Interviewer: The target is the bleomycin resistance protein from Pseudomonadota.

Target sequence: MQDAVSHDSAGGGADAGAMAGSTRFLGVSPSIPARDVEEAIAFYRDALGFGLRYRDAEPAGFAIVGCEGAELHLFASQDRHLAEWTSLRIGVAGIDALHARCVAAGCVHPNGQLGERPWGTREFSIVDPSGVCIALVQR

Starting minibinder: MESVEELYERILRYFMEALEEAKRLPAEEKRELKREFEEEARELMQEFQERAIELGYPPNDYNVQNNLLTSAIETILEVLNEEAQ

Computed backbone of the complex, before any changes:
């Protein structure tokens, strides 16, 4: 039994809300619509350095991509409305290098360029080929 | 009459004022400000979304601005949740 999380989880907005005990929440794998799953695999590889973890077929209708604890489930959908209203936030370390990579990939949203916000965070936003908006937040 | 961008800036000004106040207050007064802030922020964020939909604001622009406002809210709540050192 590992109890290490019960004291060192100094959450800002989420005070170590998990009770002391055996339950730990280790991550989440959101489902993300993609107009073309192969296009999305390439995009997340180029923009975020995510590796392909699973592909259901070639060409894929479903795939899993990720890096370390960040993981996305990509599913085929032509619903542009669904994609454009899908948004998520990913905490990252080393945001400057990631931002440079995303600038080179051409996916940084003009209203979400990297900057020090008046409230003190460093973050930027990207838009994937289907219109999904992702905020990358320095942690 | 207020555009989505004008509403965004008004909300951001309110949030920055709230952050400045949160940093000044003694710990015993932070709980009341937190309650007031949570209520007002909920109303403002709802107004922001409703205005964006009503005026046909592009979803990607809305999502970027909404994420920034949410990030500010999280920061303000962190300050309001801090106990005296």
């Amino acid at each position: 039994m590992q109890d290490a999380v019960s004291h060192d989880s100094a959450g800002g907005g989420a005070d170590a809300g998990a009770m002391a005990g055996s339950t730990r929440f280790l991550g989440v794998s959101p489902s993300i619509p993609a107009r073309d799953v192969e296009e999305a695999i390439a995009f997340y590889r180029d923009a975020l350095g995510f590796g392909l973890r699973y592909r259901d077929a070639e060409p894929a209708g479903f795939a899993i991509v990720g890096c370390e604890g960040a993981e996305l489930h990509l599913f085929a959908s032509q619903d542009r409305h669904l994609a454009e209203w899908t948004s998520l936030r990913i905490g990252v370390a080393g945001i400057d290098a990631l931002h440079a990579r995303c600038v080179a990939a051409g996916c940084v949203h003009p209203n979400g360029q990297l900057g020090e916000r008046p409230w003190g965070t460093r973050e930027f936003s990207i838009v994937d080929p289907s219109g999904v908006c992702i905020a990358l937040v320095q942690r | 009459m207020e555009s989505v961008e004008e509403l965004y800036e008004r909300i951001l000004r309110y949030f920055m004022e709230a952050l400045e106040e949160a940093k000044r207050l003694p710990a015993e007064e932070k709980r009341e400000l937190k309650r007031e802030f949570e209520e007002e922020a909920r109303e403002l964020m709802q107004e922001f979304q409703e205005r964006a939909i009503e005026l046909g604001y592009p979803p990607n622009d809305y999502n970027v601005q909404n994420n920034l406002l949410t990030s500010a809210i999280e920061t303000i709540l962190e300050v309001l949740n801090e106990e005296a050192q």

Every structure and effect on binding discussed here is a computed prediction, not a measurement.

The first variant makes L12F and L19A in the binder's first helix and L68I in its third. All three leucines touch the target's Trp119, and Leu68 also reaches Arg117 and Glu123. What happens?

Designer: The set is predicted to strengthen binding and becomes the running best. Phe12 adds target Pro118, Ala19 still meets Trp119, and Ile68 lets go of Glu123. Binder Phe15 replaces Met16 against Trp119, while Ser71 trades its hydrogen bond to that tryptophan for one to target Arg89. The fit around Trp119 may improve, though no single mutation can take the credit.

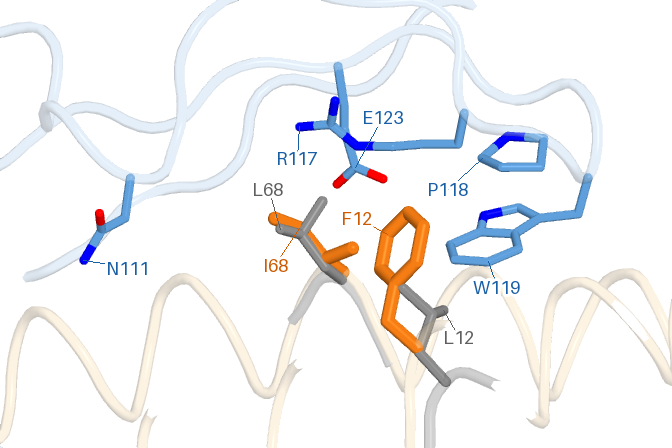
L68I and L12F near target Arg117, Pro118, Trp119 and Glu123, with old side chains gray, new ones orange and target residues blue. These views use one predicted model apiece and draw its polar contacts as dashes; the text counts only contacts that most of the models share.

Interviewer: What about E5K with I68L? Glu5 has no stable contact, and Ile68 rests against target Arg117 and Trp119.

Designer: Predicted binding weakens. Lys5 makes no lasting contact either, and Leu68 exchanges Trp119 for Glu123. Losing the tryptophan may matter, but so may the charge reversal.

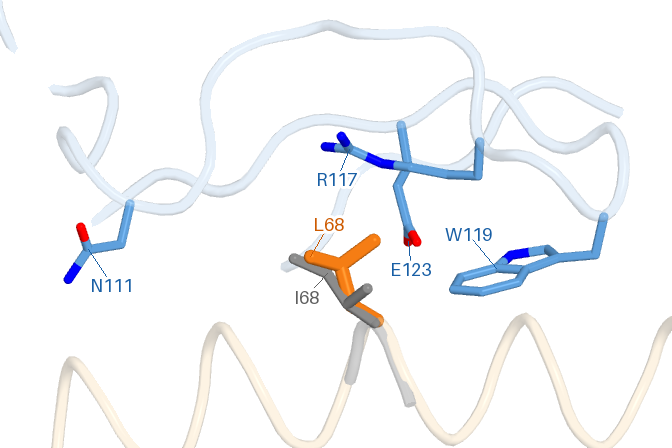
I68L beside target Arg117, Trp119 and Glu123.

Interviewer: Take those same two positions with E5Y and I68V, and add Y62K, where the tyrosine lies against target Trp85.

Designer: That is predicted to be severely damaging. The complex is too uncertain for its contacts to be read. Replacing an aromatic ring with lysine and shortening residue 68 could strip nonpolar cover from both target tryptophans.

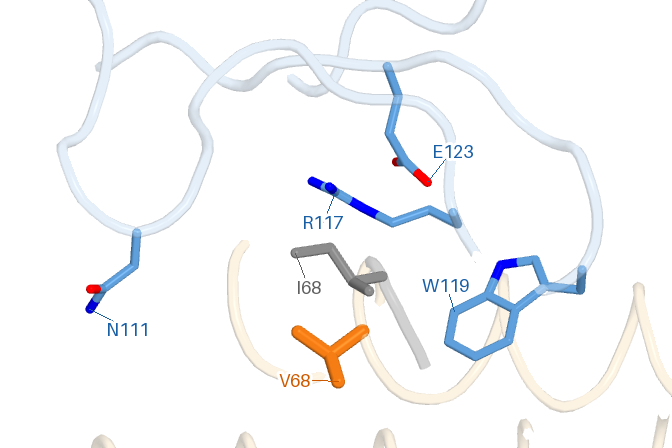
I68V overlaid on the earlier pose, near target Arg117 and Trp119.

Interviewer: And N60S alone? Early in the third helix, Asn60 touches target Val127 and hydrogen-bonds to the Gly131 backbone.

Designer: This one is predicted to be advantageous, and it carries forward. Ser60 gives up both contacts for a hydrogen bond to target His109. A short side chain with a hydroxyl seems to suit that spot.

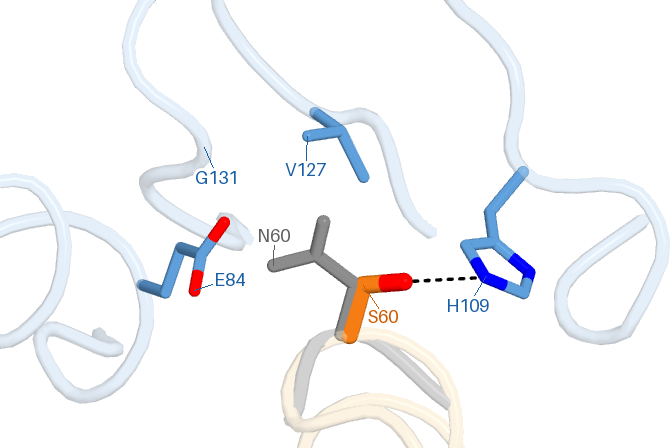
N60S among target His109, Val127 and Gly131.

Interviewer: Binder Asn63 hydrogen-bonds to the backbone of target Glu84 and sits against Ser87 and Cys133. What does N63D do?

Designer: It is predicted to weaken binding. Asp63 keeps Ser87 and Cys133 but loses the hydrogen bond. Asparagine's amide can donate to a backbone carbonyl and a carboxylate cannot, which probably explains the difference.

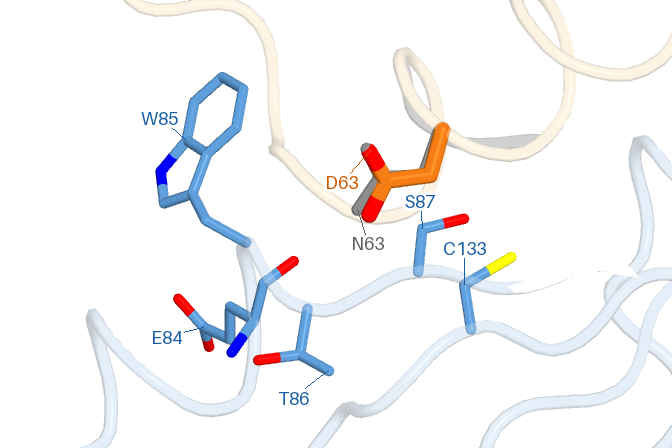
N63D near target Glu84, Ser87 and Cys133.

Interviewer: Suppose that asparagine changes through N63H, together with A19L and I68L, two positions that touch target Trp119.

Designer: The combination is predicted to be damaging. His63 keeps the Glu84 bond and adds target Trp85, and both leucines reach Trp119. However, binder Phe15 leaves Trp119, and binder Asp61 loses its bond to target His109. The leucines may disturb the fit, but the effects aren't separated here.

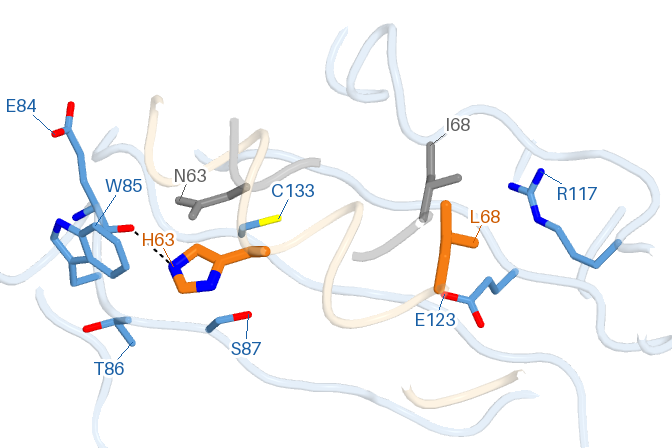
N63H and I68L with target Glu84, Trp85, Arg117 and Glu123.

Interviewer: How about Q49L, at a second-helix position without a persistent target contact?

Designer: It is predicted to be tolerated, leaving binding about the same, and isn't kept. Leu49 only grazes target Trp85, probably too lightly to matter.

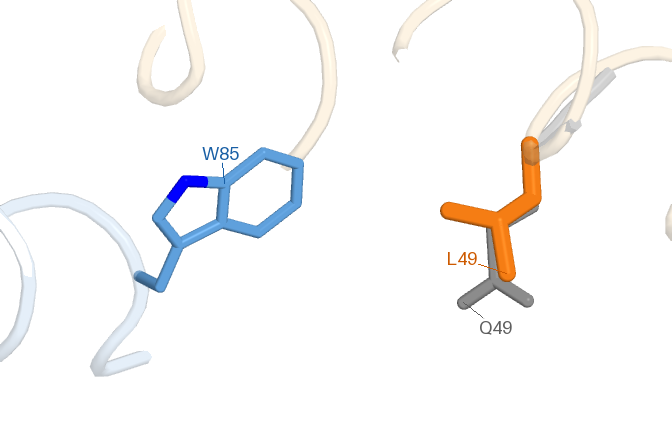
Q49L near target Trp85.

Interviewer: Consider F12Y, T70S and A72R. Phe12 contacts target Pro118 and Trp119, Thr70 brushes Arg89, and Ala72 sits against Trp119.

Designer: Predicted binding weakens drastically, and no reliable arrangement emerges. A long, charged arginine may not fit where alanine meets the tryptophan, though the other mutations could contribute.

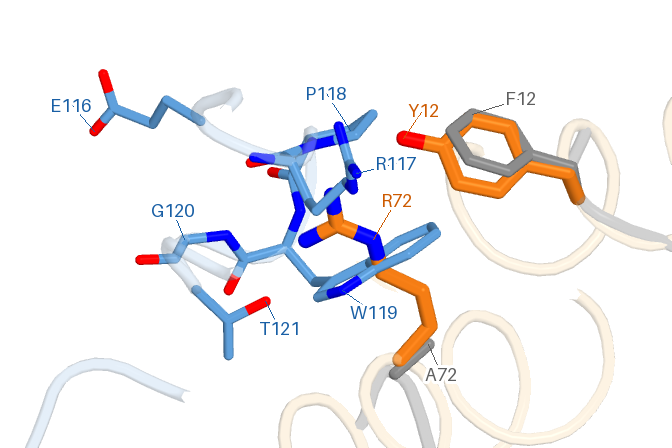
F12Y and A72R overlaid on the earlier pose, around target Arg117, Pro118 and Trp119.

Interviewer: What of F15H, S60E and S71P? Phe15 touches target Trp119, Ser60 bonds to His109, and Ser71 bonds to Arg89 and Glu123.

Designer: They are predicted to be highly damaging, with the binder's placement left uncertain. Both serine hydroxyls disappear, a nonpolar ring turns polar, and proline may distort the third helix. Any of these could be responsible.

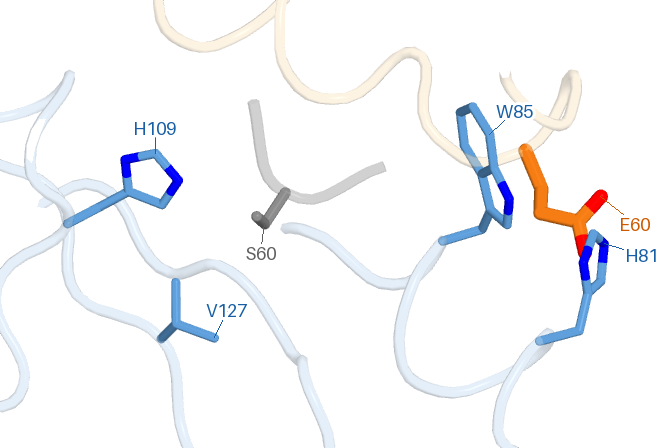
S60E overlaid on the earlier pose, near target His109 and Val127.

Interviewer: Then Q65K, T70I and E74H. Gln65 skims target Asn111, Thr70 skims Arg89, and Glu74 forms a salt bridge with that arginine.

Designer: Binding is predicted to weaken. Lys65 remains marginal, and neither Ile70 nor His74 holds a contact. The lost salt bridge is the likeliest cause, since histidine offers arginine no negative charge.

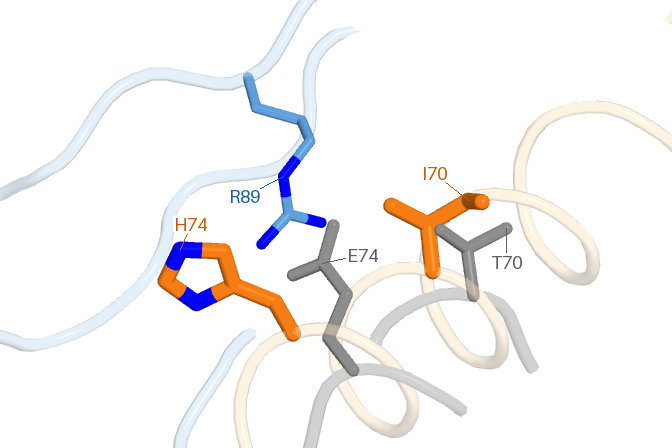
E74H and T70I beside target Arg89.

Interviewer: What if Q65T, at that light contact with target Asn111, is paired with A72V, against Trp119?

Designer: The pair is predicted to weaken binding sharply, and the modelled complex becomes unreliable. Valine may crowd the tryptophan. Both new residues also branch close to the backbone, which helices tend to disfavor.

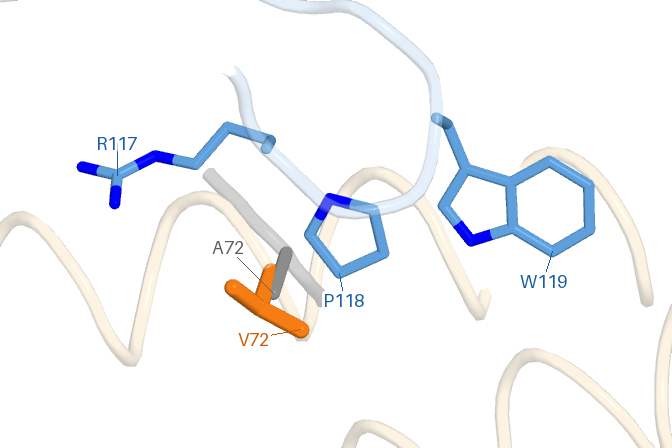
A72V near target Pro118 and Trp119.

Interviewer: Now D61S, V64I and N67L. Asp61 hydrogen-bonds to target His109 and Asn111, and Val64 touches those and Ser125. Asn67 bonds to target Ser87 and meets Arg89 and Ala135.

Designer: These are predicted to be damaging. Ile64 adds target Cys133, but Ser61 retains only Asn111 and Leu67 loses Ser87. Target Arg89 gains bonds to binder Thr70 and the Leu67 backbone while losing its links to Ser71 and Glu74. Extra nonpolar contact apparently doesn't repay the disrupted polar network.

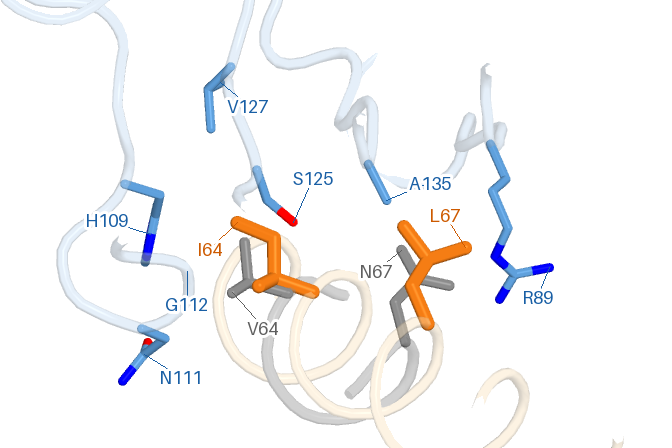
N67L and V64I among target Arg89, His109, Asn111 and Ala135.

Interviewer: How do P59W, S60L and T70I fare? Pro59 lies against target Glu84 and Trp85, Ser60 bonds to His109, and Thr70 is at the edge of Arg89.

Designer: Predicted binding is much weaker. Trp59 bonds to Glu84 and reaches target Gly131 but leaves Trp85, as does binder Tyr62. Leu60 touches target His109, Val127 and Cys133 without a hydrogen bond, and Ile70 stays peripheral. The added bulk may pry this end of the helix off Trp85.

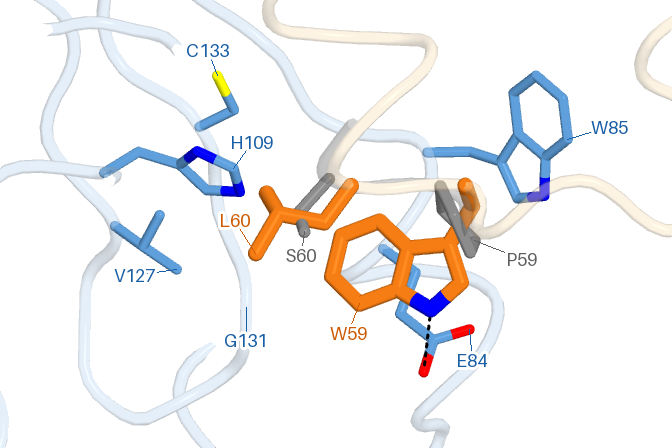
P59W and S60L near target Glu84, Trp85, His109 and Val127.

Interviewer: What about N63H with T75S? Asn63 has its bond to the target's Glu84 backbone, and Thr75 touches Trp119.

Designer: Together they are predicted to strengthen binding, giving a new running best. His63 preserves that bond and adds target Trp85. Ser75 stays against Trp119 and bonds to its backbone, although binder Asn67 loses target Ser87. Either mutation could drive the gain, and it suggests histidine wasn't the problem in the earlier variant with the leucines.

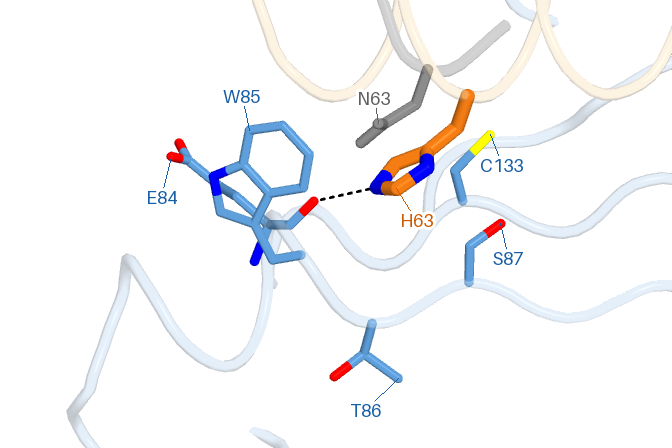
N63H with target Glu84, Trp85, Ser87 and Cys133.

Interviewer: From there, what do A19G and P59L do? Ala19 meets target Trp119, and Pro59 meets Glu84 and Trp85.

Designer: They are predicted to weaken binding. Leu59 keeps proline's partners, but Gly19 loses Trp119, and binder Asp61 loses its bond to target His109. Alanine's methyl group may matter, and both mutations could loosen the binder's backbone.

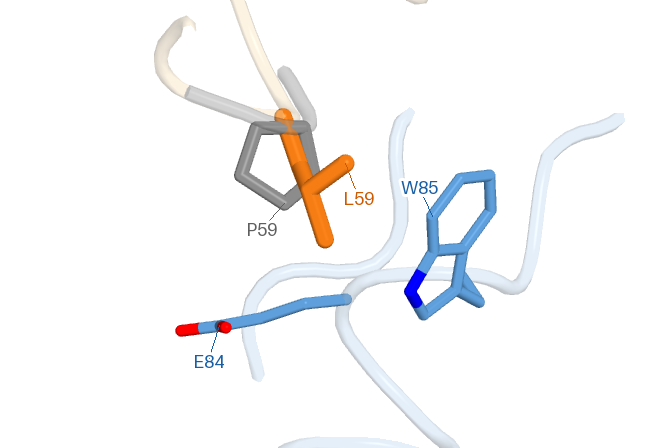
P59L beside target Glu84 and Trp85.

Interviewer: And A19R, Q65A and S71P? Ala19 touches target Trp119, and Gln65 now has no regular partner. Ser71 bonds to target Arg89 and Glu123 and touches Thr121.

Designer: The trio is predicted to be damaging. Arg19 gains a bond to the target's Pro118 backbone, and Ala65 stays clear. Pro71 keeps only Thr121, and binder Glu74 loses its salt bridge. Proline plausibly unsettles the network around Arg89.

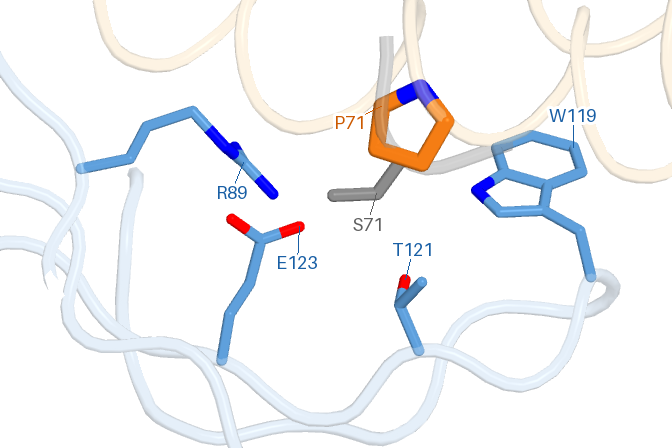
S71P among target Arg89, Thr121 and Glu123.

Interviewer: What does P59D do by itself, where proline rests on target Glu84 and Trp85?

Designer: A large loss of binding is predicted. Asp59 hydrogen-bonds to Trp85 but puts a negative charge next to Glu84. Repulsion probably outweighs the new bond, and proline's rigidity goes too.

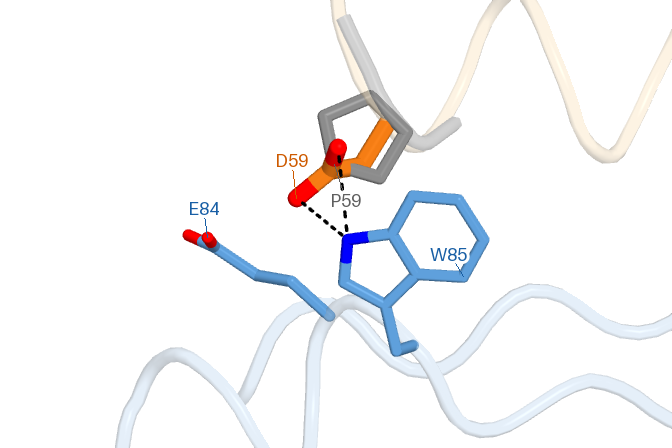
P59D next to target Glu84 and Trp85.

Interviewer: And H63E? The histidine bonds to the backbone of target Glu84 and contacts Trp85, Ser87 and Cys133.

Designer: It is predicted to weaken binding. Glu63 keeps only Ser87 and Cys133. As with aspartate, the side chain cannot donate a hydrogen bond, which appears to be what this position needs.

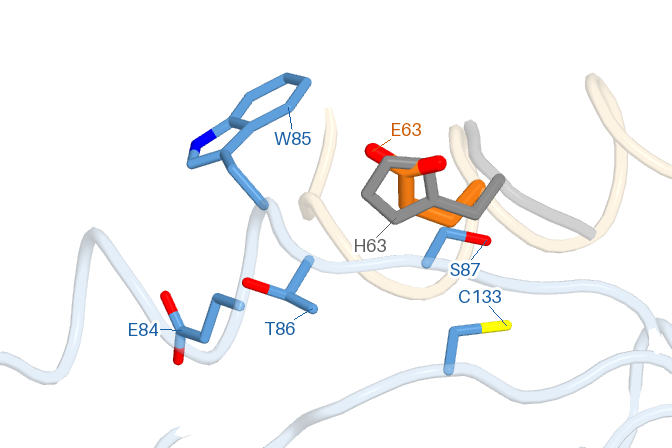
H63E near target Glu84, Trp85, Ser87 and Cys133.

Interviewer: What about A72E, replacing the alanine against target Trp119?

Designer: It is predicted to be very damaging. Glu72 still touches the tryptophan, but binder Phe15 loses it, and Phe12 loses target Arg117 and Pro118. The larger side chain may push that loop away from the first helix. Crowding would also fit the variants carrying arginine or valine here.

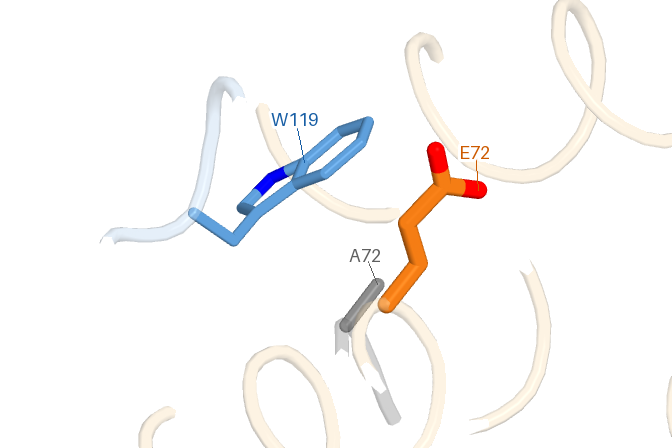
A72E beside target Trp119.

Interviewer: Which design is best overall?

Designer: The one carrying L12F, L19A, N60S, N63H, L68I and T75S. It is predicted to bind far more strongly than the start, with a confidently modelled interface.

Final sequence: MESVEELYERIFRYFMEAAEEAKRLPAEEKRELKREFEEEARELMQEFQERAIELGYPPSDYHVQNNILTSAIESILEVLNEEAQ

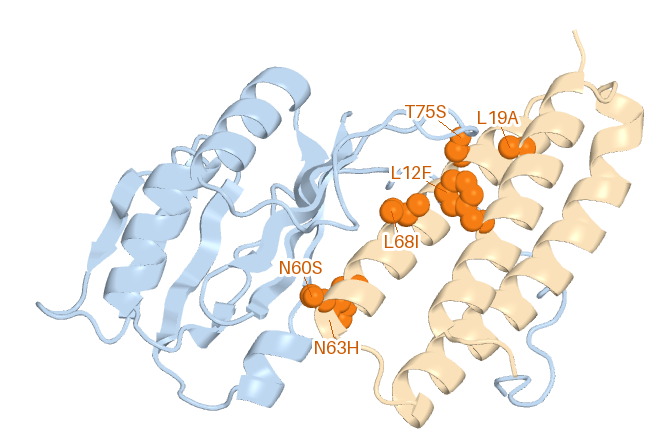
The final complex, with the target pale blue, the binder pale orange and side chains that differ from the start as orange spheres.

Interviewer: So what does this target want from a binder?

Designer: The predictions favor a close fit around the target's Arg117–Trp119 loop, from binder Phe12, Phe15 and Ile68 alongside small residues: Ala19, Ala72 and Ser75. At target Trp85, they favor Pro59, Tyr62 and a hydrogen-bond donor at 63, such as histidine, for the Glu84 backbone.

Between the tryptophans, they favor polar partners: binder Ser60 and Asp61 for target His109 and Asn111, and binder Asn67, Ser71 and Glu74 around target Arg89. Many of these preferences rest on combined mutations. The clearest things to avoid are acidic side chains at 59, 63 and 72, with more tentative warnings against bulk at 60 or 72 and proline at 71.